Editing a nanobody against a bacterial esterase-family protein

The target is a bacterial phospholipase/carboxylesterase/thioesterase domain-containing protein.

Target sequence: MTDRELQLKLQSERQGPITVSNPTNENGPPPTPLEQLRTLAAVETMLTDDLRHIEVYTMDGLLTLFWHGPPEADQVVIACGGAMGGVLGPADALYQKLGVTLGADGYGLIRVGYRVPNDSDKCVHDLLAAADLATRSGAKTFITMGHSFGGAPALQAAVILQEHCAGVVTLATQSAGCEPAEDLASQVPVILFHGDKDEILPLQASELVRMVIGGGELVPLPGVGHLLAEAAEKIEARLQEWIPEKFREHG

Starting nanobody, numbered sequentially along the chain: QVQLQESGGGLVQAGGSLRLSCAASGRTSSIKFSGWYRQAPGKEREFVATINTYGYTNYADSVKGRFTISRDNAKNTVYLQMNSLKPEDTAVYYCAASPRYPGRRRVYDPDYYAYWGQGTQVTVSS

Folding the sequences together gives this model.
Amino acid sequence: MTDRELQLKLQSERQGPITVSNPTNENGPPPTPLEQLRTLAAVETMLTDDLRHIEVYTMDGLLTLFWHGPPEADQVVIACGGAMGGVLGPADALYQKLGVTLGADGYGLIRVGYRVPNDSDKCVHDLLAAADLATRSGAKTFITMGHSFGGAPALQAAVILQEHCAGVVTLATQSAGCEPAEDLASQVPVILFHGDKDEILPLQASELVRMVIGGGELVPLPGVGHLLAEAAEKIEARLQEWIPEKFREHG
Amino acid sequence: QVQLQESGGGLVQAGGSLRLSCAASGRTSSIKFSGWYRQAPGKEREFVATINTYGYTNYADSVKGRFTISRDNAKNTVYLQMNSLKPEDTAVYYCAASPRYPGRRRVYDPDYYAYWGQGTQVTVSS
């Protein structure tokens, strides 16, 4: 058990606020994404043996994380919601369902509750902070996943993660904010799900994202709307196979 | 405008260590990505290492395990710690920076970087 893992375990057993000093940028190593949050306090509890609930209180708001699977998992999915936030995911609570099943298979999955929903830069930072937290527990590689607005942060975080990104999943993604991910698909696998009856963001938004990132697997879903509920079983089954495959191919 | 100035080069025996510094001035808050390249006489400029503002790094295979790139945001300075130096590491070392986060393949492309330093000589003797 690492010193960091022991600290998190002791904090969860105490069940209370913890004051975390923000690091200064002196002659030491550069601040990591988690350190850059300017954290006031963090609290953690185990909701089940396989599910941690973490709240990070920052100057810019509350970052909420639900972390499925073994705490030392070295392959972790980072999943984020749309412009209004949320942690269940589309497609009939996809993120919760994948967290349970992938967690049982030894993967981690972190469902991210944004500090400031619809703030692109802060949302990207939230995904990177979740990845950093997982890295401190042993995680080495990540797949980012985002719904609607969240497709853009998922793509942008993948660019910033560099060699640590094993893939990206987008779910009814907006096209706005994908430009920093130009040519990403030549470096990492990307799968894009989008319904052709989406009344909020047209299927053409995912087609445009695919063009900008230079590839990826576009999965159009006939008769499916923005929340992807009509294709929930299909998306879950596909990702149950796709996610482990891309983690394995990354190594 | 951003200006980069390397320092810390010099002569060192094989097996020794050296620390290079790259001080940035000007609109330094615009820098998202920094790196080191090197050029030996008669050879093409070669990628060495990179670091972004979130601390994610990349290294050339020839330097992995021996070189470490780091940043000091308060001083707007990027460092390259070079250990276990070999005569093959002899080169002029250049600092580079970009206002954008490149994809992994772009980190190797010198044309991607907007700003370059003047270089500092590193010589490793047998």

All structures and outcomes here are computed predictions, untested by experiment.

The first candidate is Phe33Ile, at a binder CDR1 residue with no steady target contact. The predicted verdict is improved binding, and it becomes the current lead. Isoleucine makes no steady contact either, so the contacts do not explain the gain.

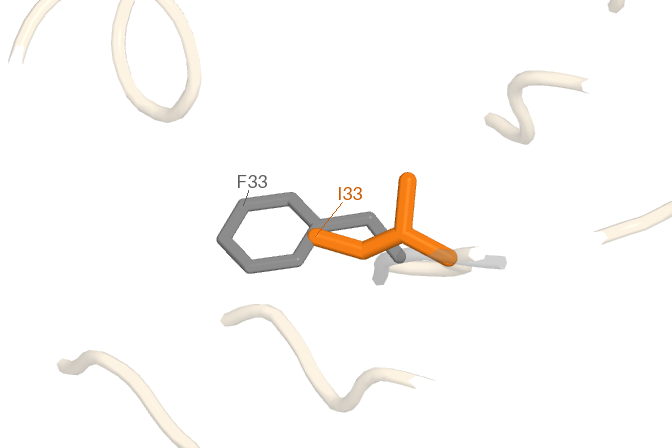
Phe33Ile, with the old side chain gray and the new orange; target residues, blue in other close-ups, are too distant to appear. Here and below, any dashes link polar atoms that lie close in one sampled model; the text follows the consensus of the predictions, so the two can differ.

Gly55Arg/Arg100Tyr changes a CDR2 glycine that grazes target Pro30 and Pro31, and a CDR3 arginine that grazes target Glu179. The pair leaves the modelled hold far looser and is dropped. Arg55 packs against target Pro30 and hydrogen-bonds to its backbone, Tyr100 finds no steady partner, and the binder shifts. Either edit could be responsible.

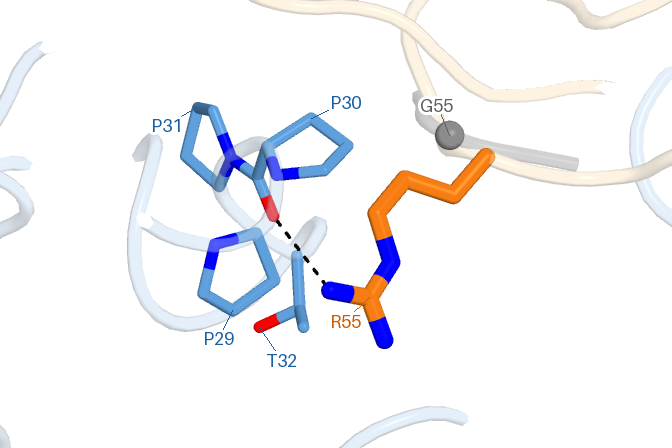
Gly55Arg beside target Pro29, Pro30, Pro31 and Thr32.

Ser98Asp/Arg105Lys alters CDR3, where Ser98 has no lasting contact and Arg105 rests against target Gln187. The prediction suggests better binding, and both edits are kept. Lys105 retains that packing and Asp98 gains no partner, leaving the improvement unexplained.

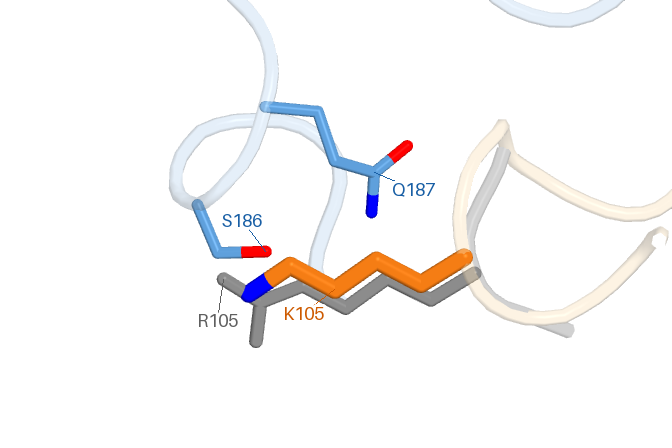
Arg105Lys beside target Ser186 and Gln187.

Arg104Asn shortens a CDR3 residue that lies against target Gln162, Glu163 and Gln187 and hydrogen-bonds to the backbones of Cys165 and Gln187. This edit is predicted to weaken binding and is discarded. Asn104 bonds to Gln187 through its own backbone but loses Glu163 and Cys165, suggesting that arginine's reach is useful in this version of the loop.

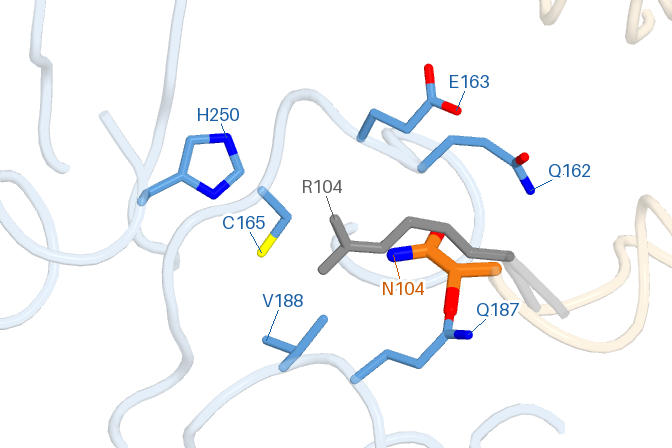
Arg104Asn among target Gln162, Glu163, Cys165 and Gln187.

Gly103Tyr adds a ring where CDR3 only brushes target Val159 and Gln162. This binder is expected to fall far short of the current lead, so glycine stays. Tyr103 packs against both residues, plus target Leu184, Gln187 and Val188. Despite the added contact, the loop probably needs glycine's small size or backbone freedom.

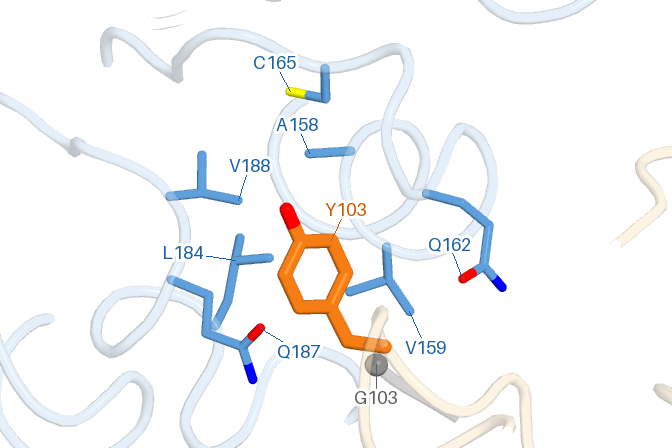
Gly103Tyr among target Val159, Gln162, Leu184, Gln187 and Val188.

Asn58Ser/Pro102Leu/Val107Ile surrounds target Gln162, which hydrogen-bonds to Asn58 in CDR2 and the backbone of Pro102 in CDR3, and lightly touches binder Val107. The computed verdict is improved binding, and all three edits carry forward. Ser58 now bonds to target Glu163, while Leu102 and Ile107 preserve the old contacts. Binder Arg106 gains a salt bridge to target Glu182, and binder Arg104 loses its bond to target Cys165. The loop may have settled more favorably, but no single edit can be credited.

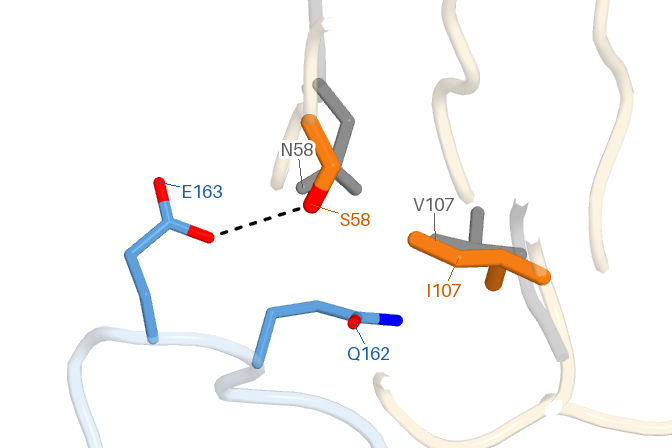
Asn58Ser/Val107Ile beside target Gln162 and Glu163.

Arg104Ser removes the arginine still lying against target Gln162, Glu163 and Gln187 and bonding to the last. It leaves the predicted hold tighter and joins the current lead. Ser104 keeps the Gln162 and Glu163 packing and the bond from its own backbone to Gln187, while binder Ser58 gains a bond to Gln162. With the Cys165 bond already gone, a long, flexible side chain may offer little.

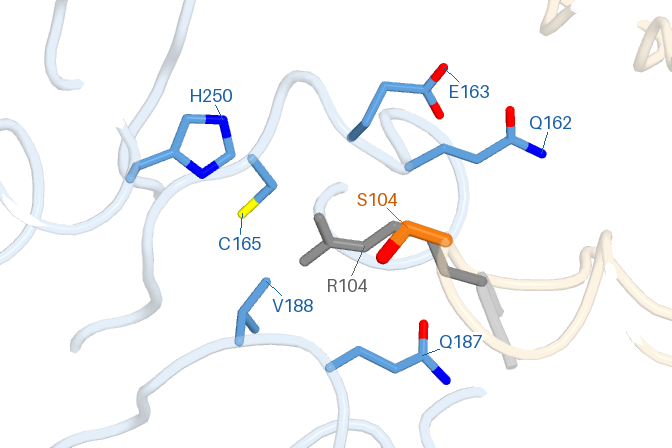
Arg104Ser among target Gln162, Glu163, Cys165 and Gln187.

Asn52Leu replaces a CDR2 amide that hydrogen-bonds to the backbone of target Ile160. Modelling suggests far poorer binding, so asparagine stays. The binder can no longer be placed reliably. Leucine is similar in size but cannot make that bond, which is the likely cause.

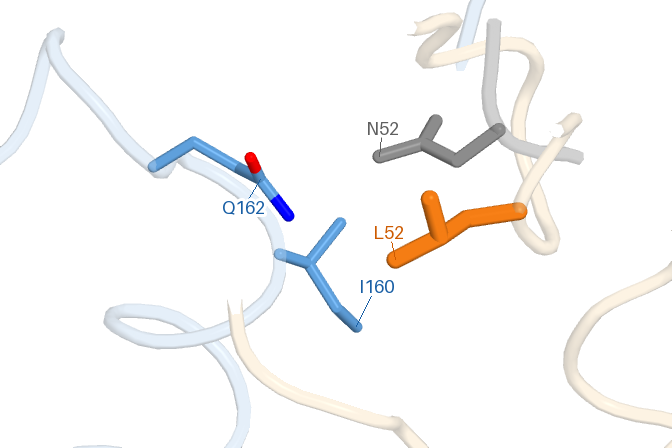
Asn52Leu beside target Ile160 and Gln162.

Leu102Tyr changes a residue whose backbone bonds to target Gln162. This CDR3 edit weakens predicted binding and is set aside. The bond survives, but binder Ser104 stops packing against Gln162, perhaps because the larger ring disturbs the loop.

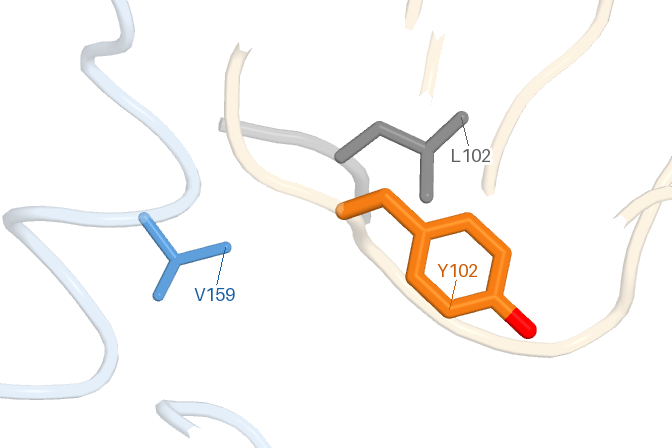
Leu102Tyr beside target Val159.

In Tyr56Gly/Ser104Arg/Lys105Gly, the outgoing CDR2 tyrosine lies against target Pro33, Ile160, Leu161 and His164. The serine contacts target Gln162, Glu163 and Gln187, and the lysine contacts target Ser186 and Gln187. This binder is predicted to underperform the current lead by a wide margin and is dropped. No dependable binding arrangement emerges. Losing the ring's broad packing is a plausible cause, though the edits cannot be separated.

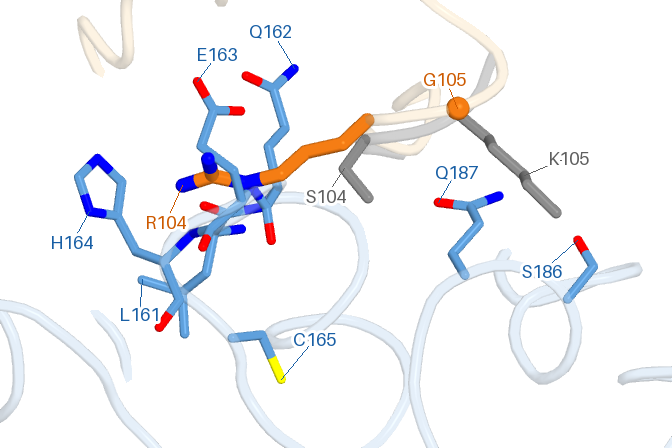
Ser104Arg/Lys105Gly, laid onto the earlier pose, near target Gln162, Glu163, Ser186 and Gln187.

Asn52Phe/Ser58Arg enlarges two CDR2 residues, the first bonded to the backbone of target Ile160 and the second to target Gln162 and Glu163. The predicted verdict is greatly reduced binding, and neither edit is kept. The binder's placement is again uncertain. As with leucine, position 52 loses its hydrogen-bonding group, which may suffice, although Arg58 could contribute.

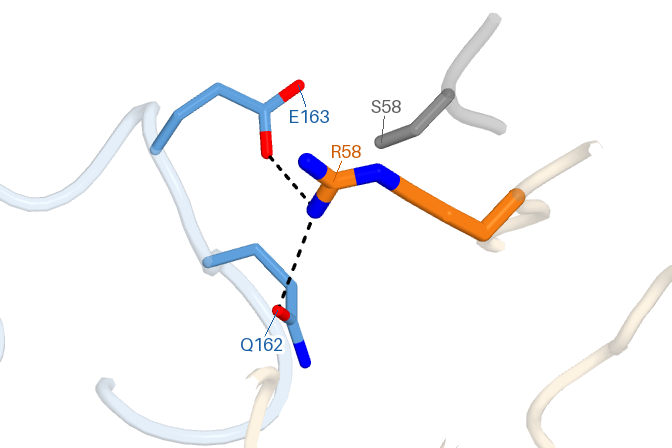
Ser58Arg beside target Gln162 and Glu163.

Tyr54Phe/Tyr101Thr alters two binder rings that touch target Ile160, with Tyr54 also meeting target Pro33, Gln36, His125 and Leu128. The modelled hold becomes much looser, so both tyrosines remain. Phe54 loses Gln36, Thr101 touches target Val159 and Ile160, and CDR3 loses hydrogen bonds to target Gln162 and Ser186. The missing hydroxyl at 54, the missing ring at 101, or both may be responsible.

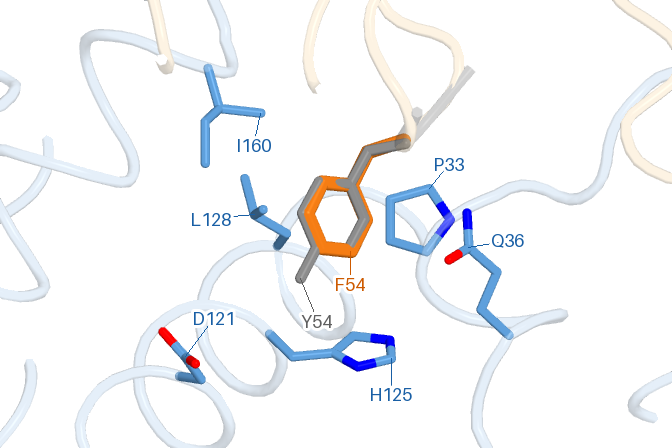
Tyr54Phe among target Pro33, Gln36, His125, Leu128 and Ile160.

Arg106Tyr replaces a CDR3 arginine whose salt bridge is now with target Asp183. The calculation suggests far poorer binding, and arginine stays. Tyr106 packs against Asp183 and hydrogen-bonds to it, while binder Lys105 loses target Ser186. A neutral hydroxyl is probably a poor substitute for a positive charge beside this acidic loop.

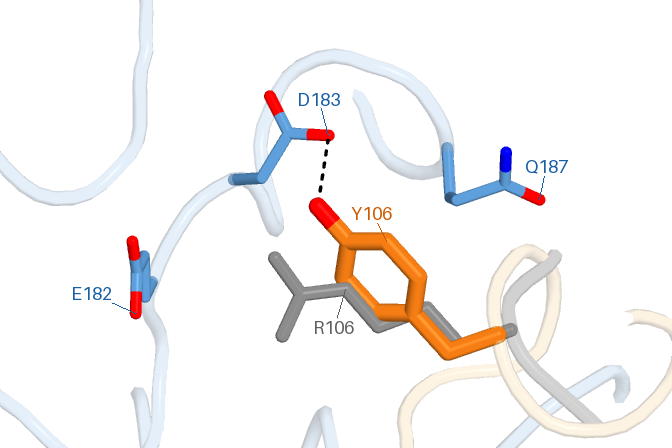
Arg106Tyr beside target Glu182, Asp183 and Gln187.

Gly55Ala adds a methyl group where the binder skims target Pro30 and Pro31. This CDR2 edit leaves predicted binding about as it is and is not adopted. Ala55 rests against Pro30, so there seems to be room for a small side chain but little reward.

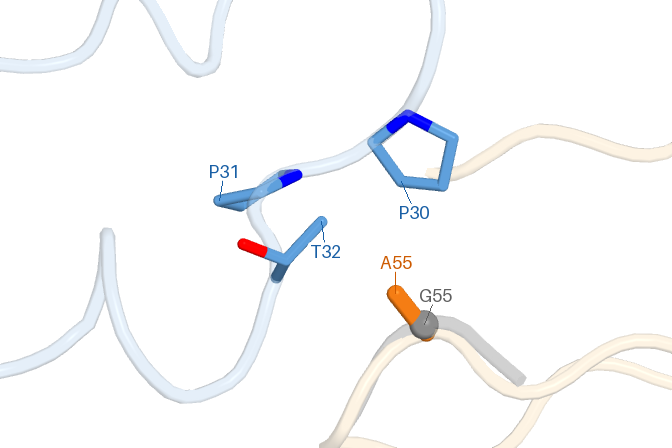
Gly55Ala beside target Pro30, Pro31 and Thr32.

Leu102Asn puts a polar side chain on the CDR3 residue whose backbone bonds to target Gln162. This binder is expected to trail the current lead badly and is discarded. The bond disappears, Asn102 only grazes target Val159, Glu179 and Pro180, and CDR2 loses contacts with target Pro30 and Glu163. Proline, leucine and tyrosine all kept the bond, so a largely nonpolar side chain may help position the backbone.

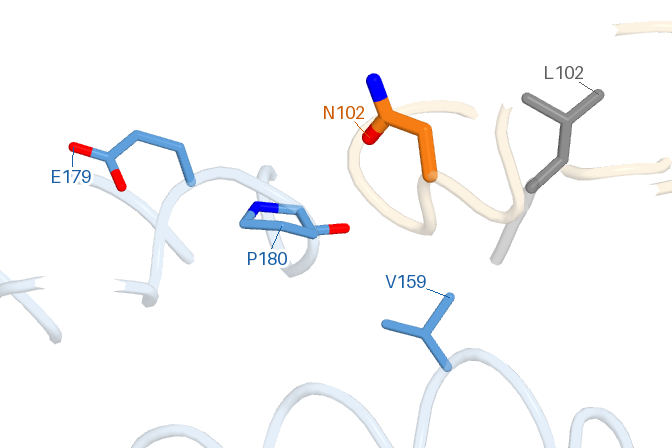
Leu102Asn, with the old binder laid onto the new pose, near target Val159, Glu179 and Pro180.

Ser104Asn revisits the residue that lies against target Gln162 and Glu163 and bonds through its backbone to target Gln187. The computed verdict is essentially unchanged binding, and serine stays. Asn104 preserves all these contacts. Asparagine lost to arginine earlier, yet matches the serine that later beat arginine, so this position's preference probably depends on its neighbors.

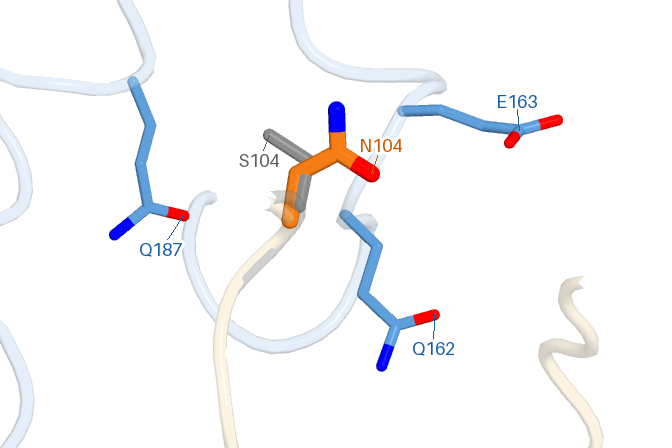
Ser104Asn beside target Gln162, Glu163 and Gln187.

Tyr56Trp enlarges the CDR2 ring seated against target Pro33, Ile160, Leu161 and His164. It leaves the predicted hold far looser and is rejected. Trp56 reaches target Ala131 but gives up Pro33, suggesting that shape matters more here than extra nonpolar surface.

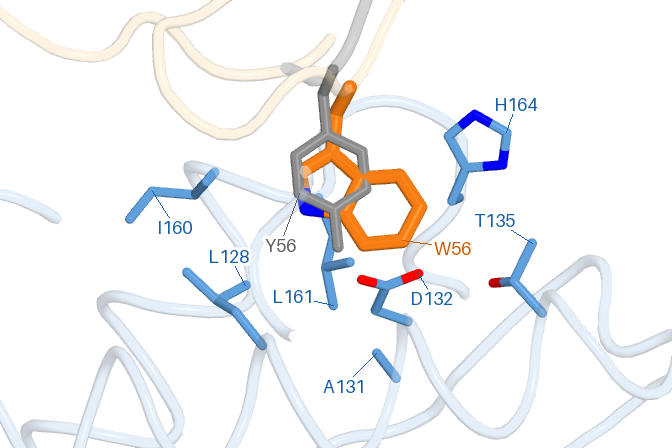
Tyr56Trp among target Ala131, Ile160, Leu161 and His164.

The best design overall carries Phe33Ile/Asn58Ser/Ser98Asp/Pro102Leu/Arg104Ser/Arg105Lys/Val107Ile. It is predicted to bind far better than the starting nanobody, with a confidently modelled interface.

Final sequence: QVQLQESGGGLVQAGGSLRLSCAASGRTSSIKISGWYRQAPGKEREFVATINTYGYTSYADSVKGRFTISRDNAKNTVYLQMNSLKPEDTAVYYCAADPRYLGSKRIYDPDYYAYWGQGTQVTVSS

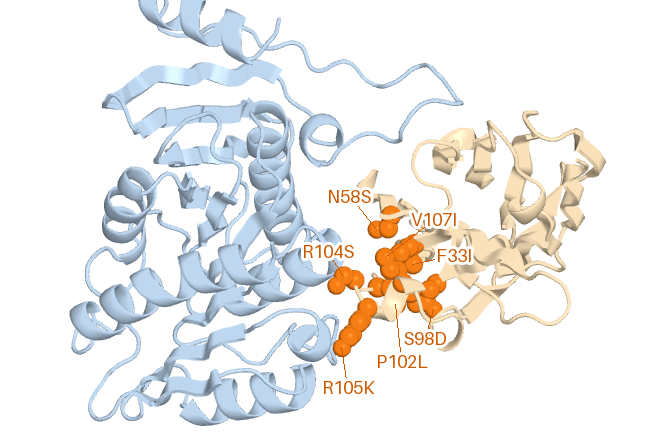
The final complex, with the target pale blue, the binder pale orange and the changed side chains as orange spheres.

Against this target, the predictions favor preserving the binder residues around target Ile160: Asn52 to bond to its backbone, and tyrosines at 54, 56 and 101 to cover it and the neighboring helical surface, although 54 and 101 were only tested together. Along the target's Gln162 and Gln187 region, they favor a binder with glycine at 103, leucine at 102, a small polar residue at 104 in the final loop, and a positive charge at 106 facing target Glu182 and Asp183. Binder Ser58 and Lys105 supply further hydrogen bonds, though each arrived with other edits, and binder Ile33 is favored without steady contact.

The predictions disfavor hydrophobic replacements for binder Asn52, tryptophan at 56, tyrosine at 102, 103 or 106, and asparagine at 102. Overall, they reward keeping backbone hydrogen bonds and charge pairing intact more than adding bulk for extra contact.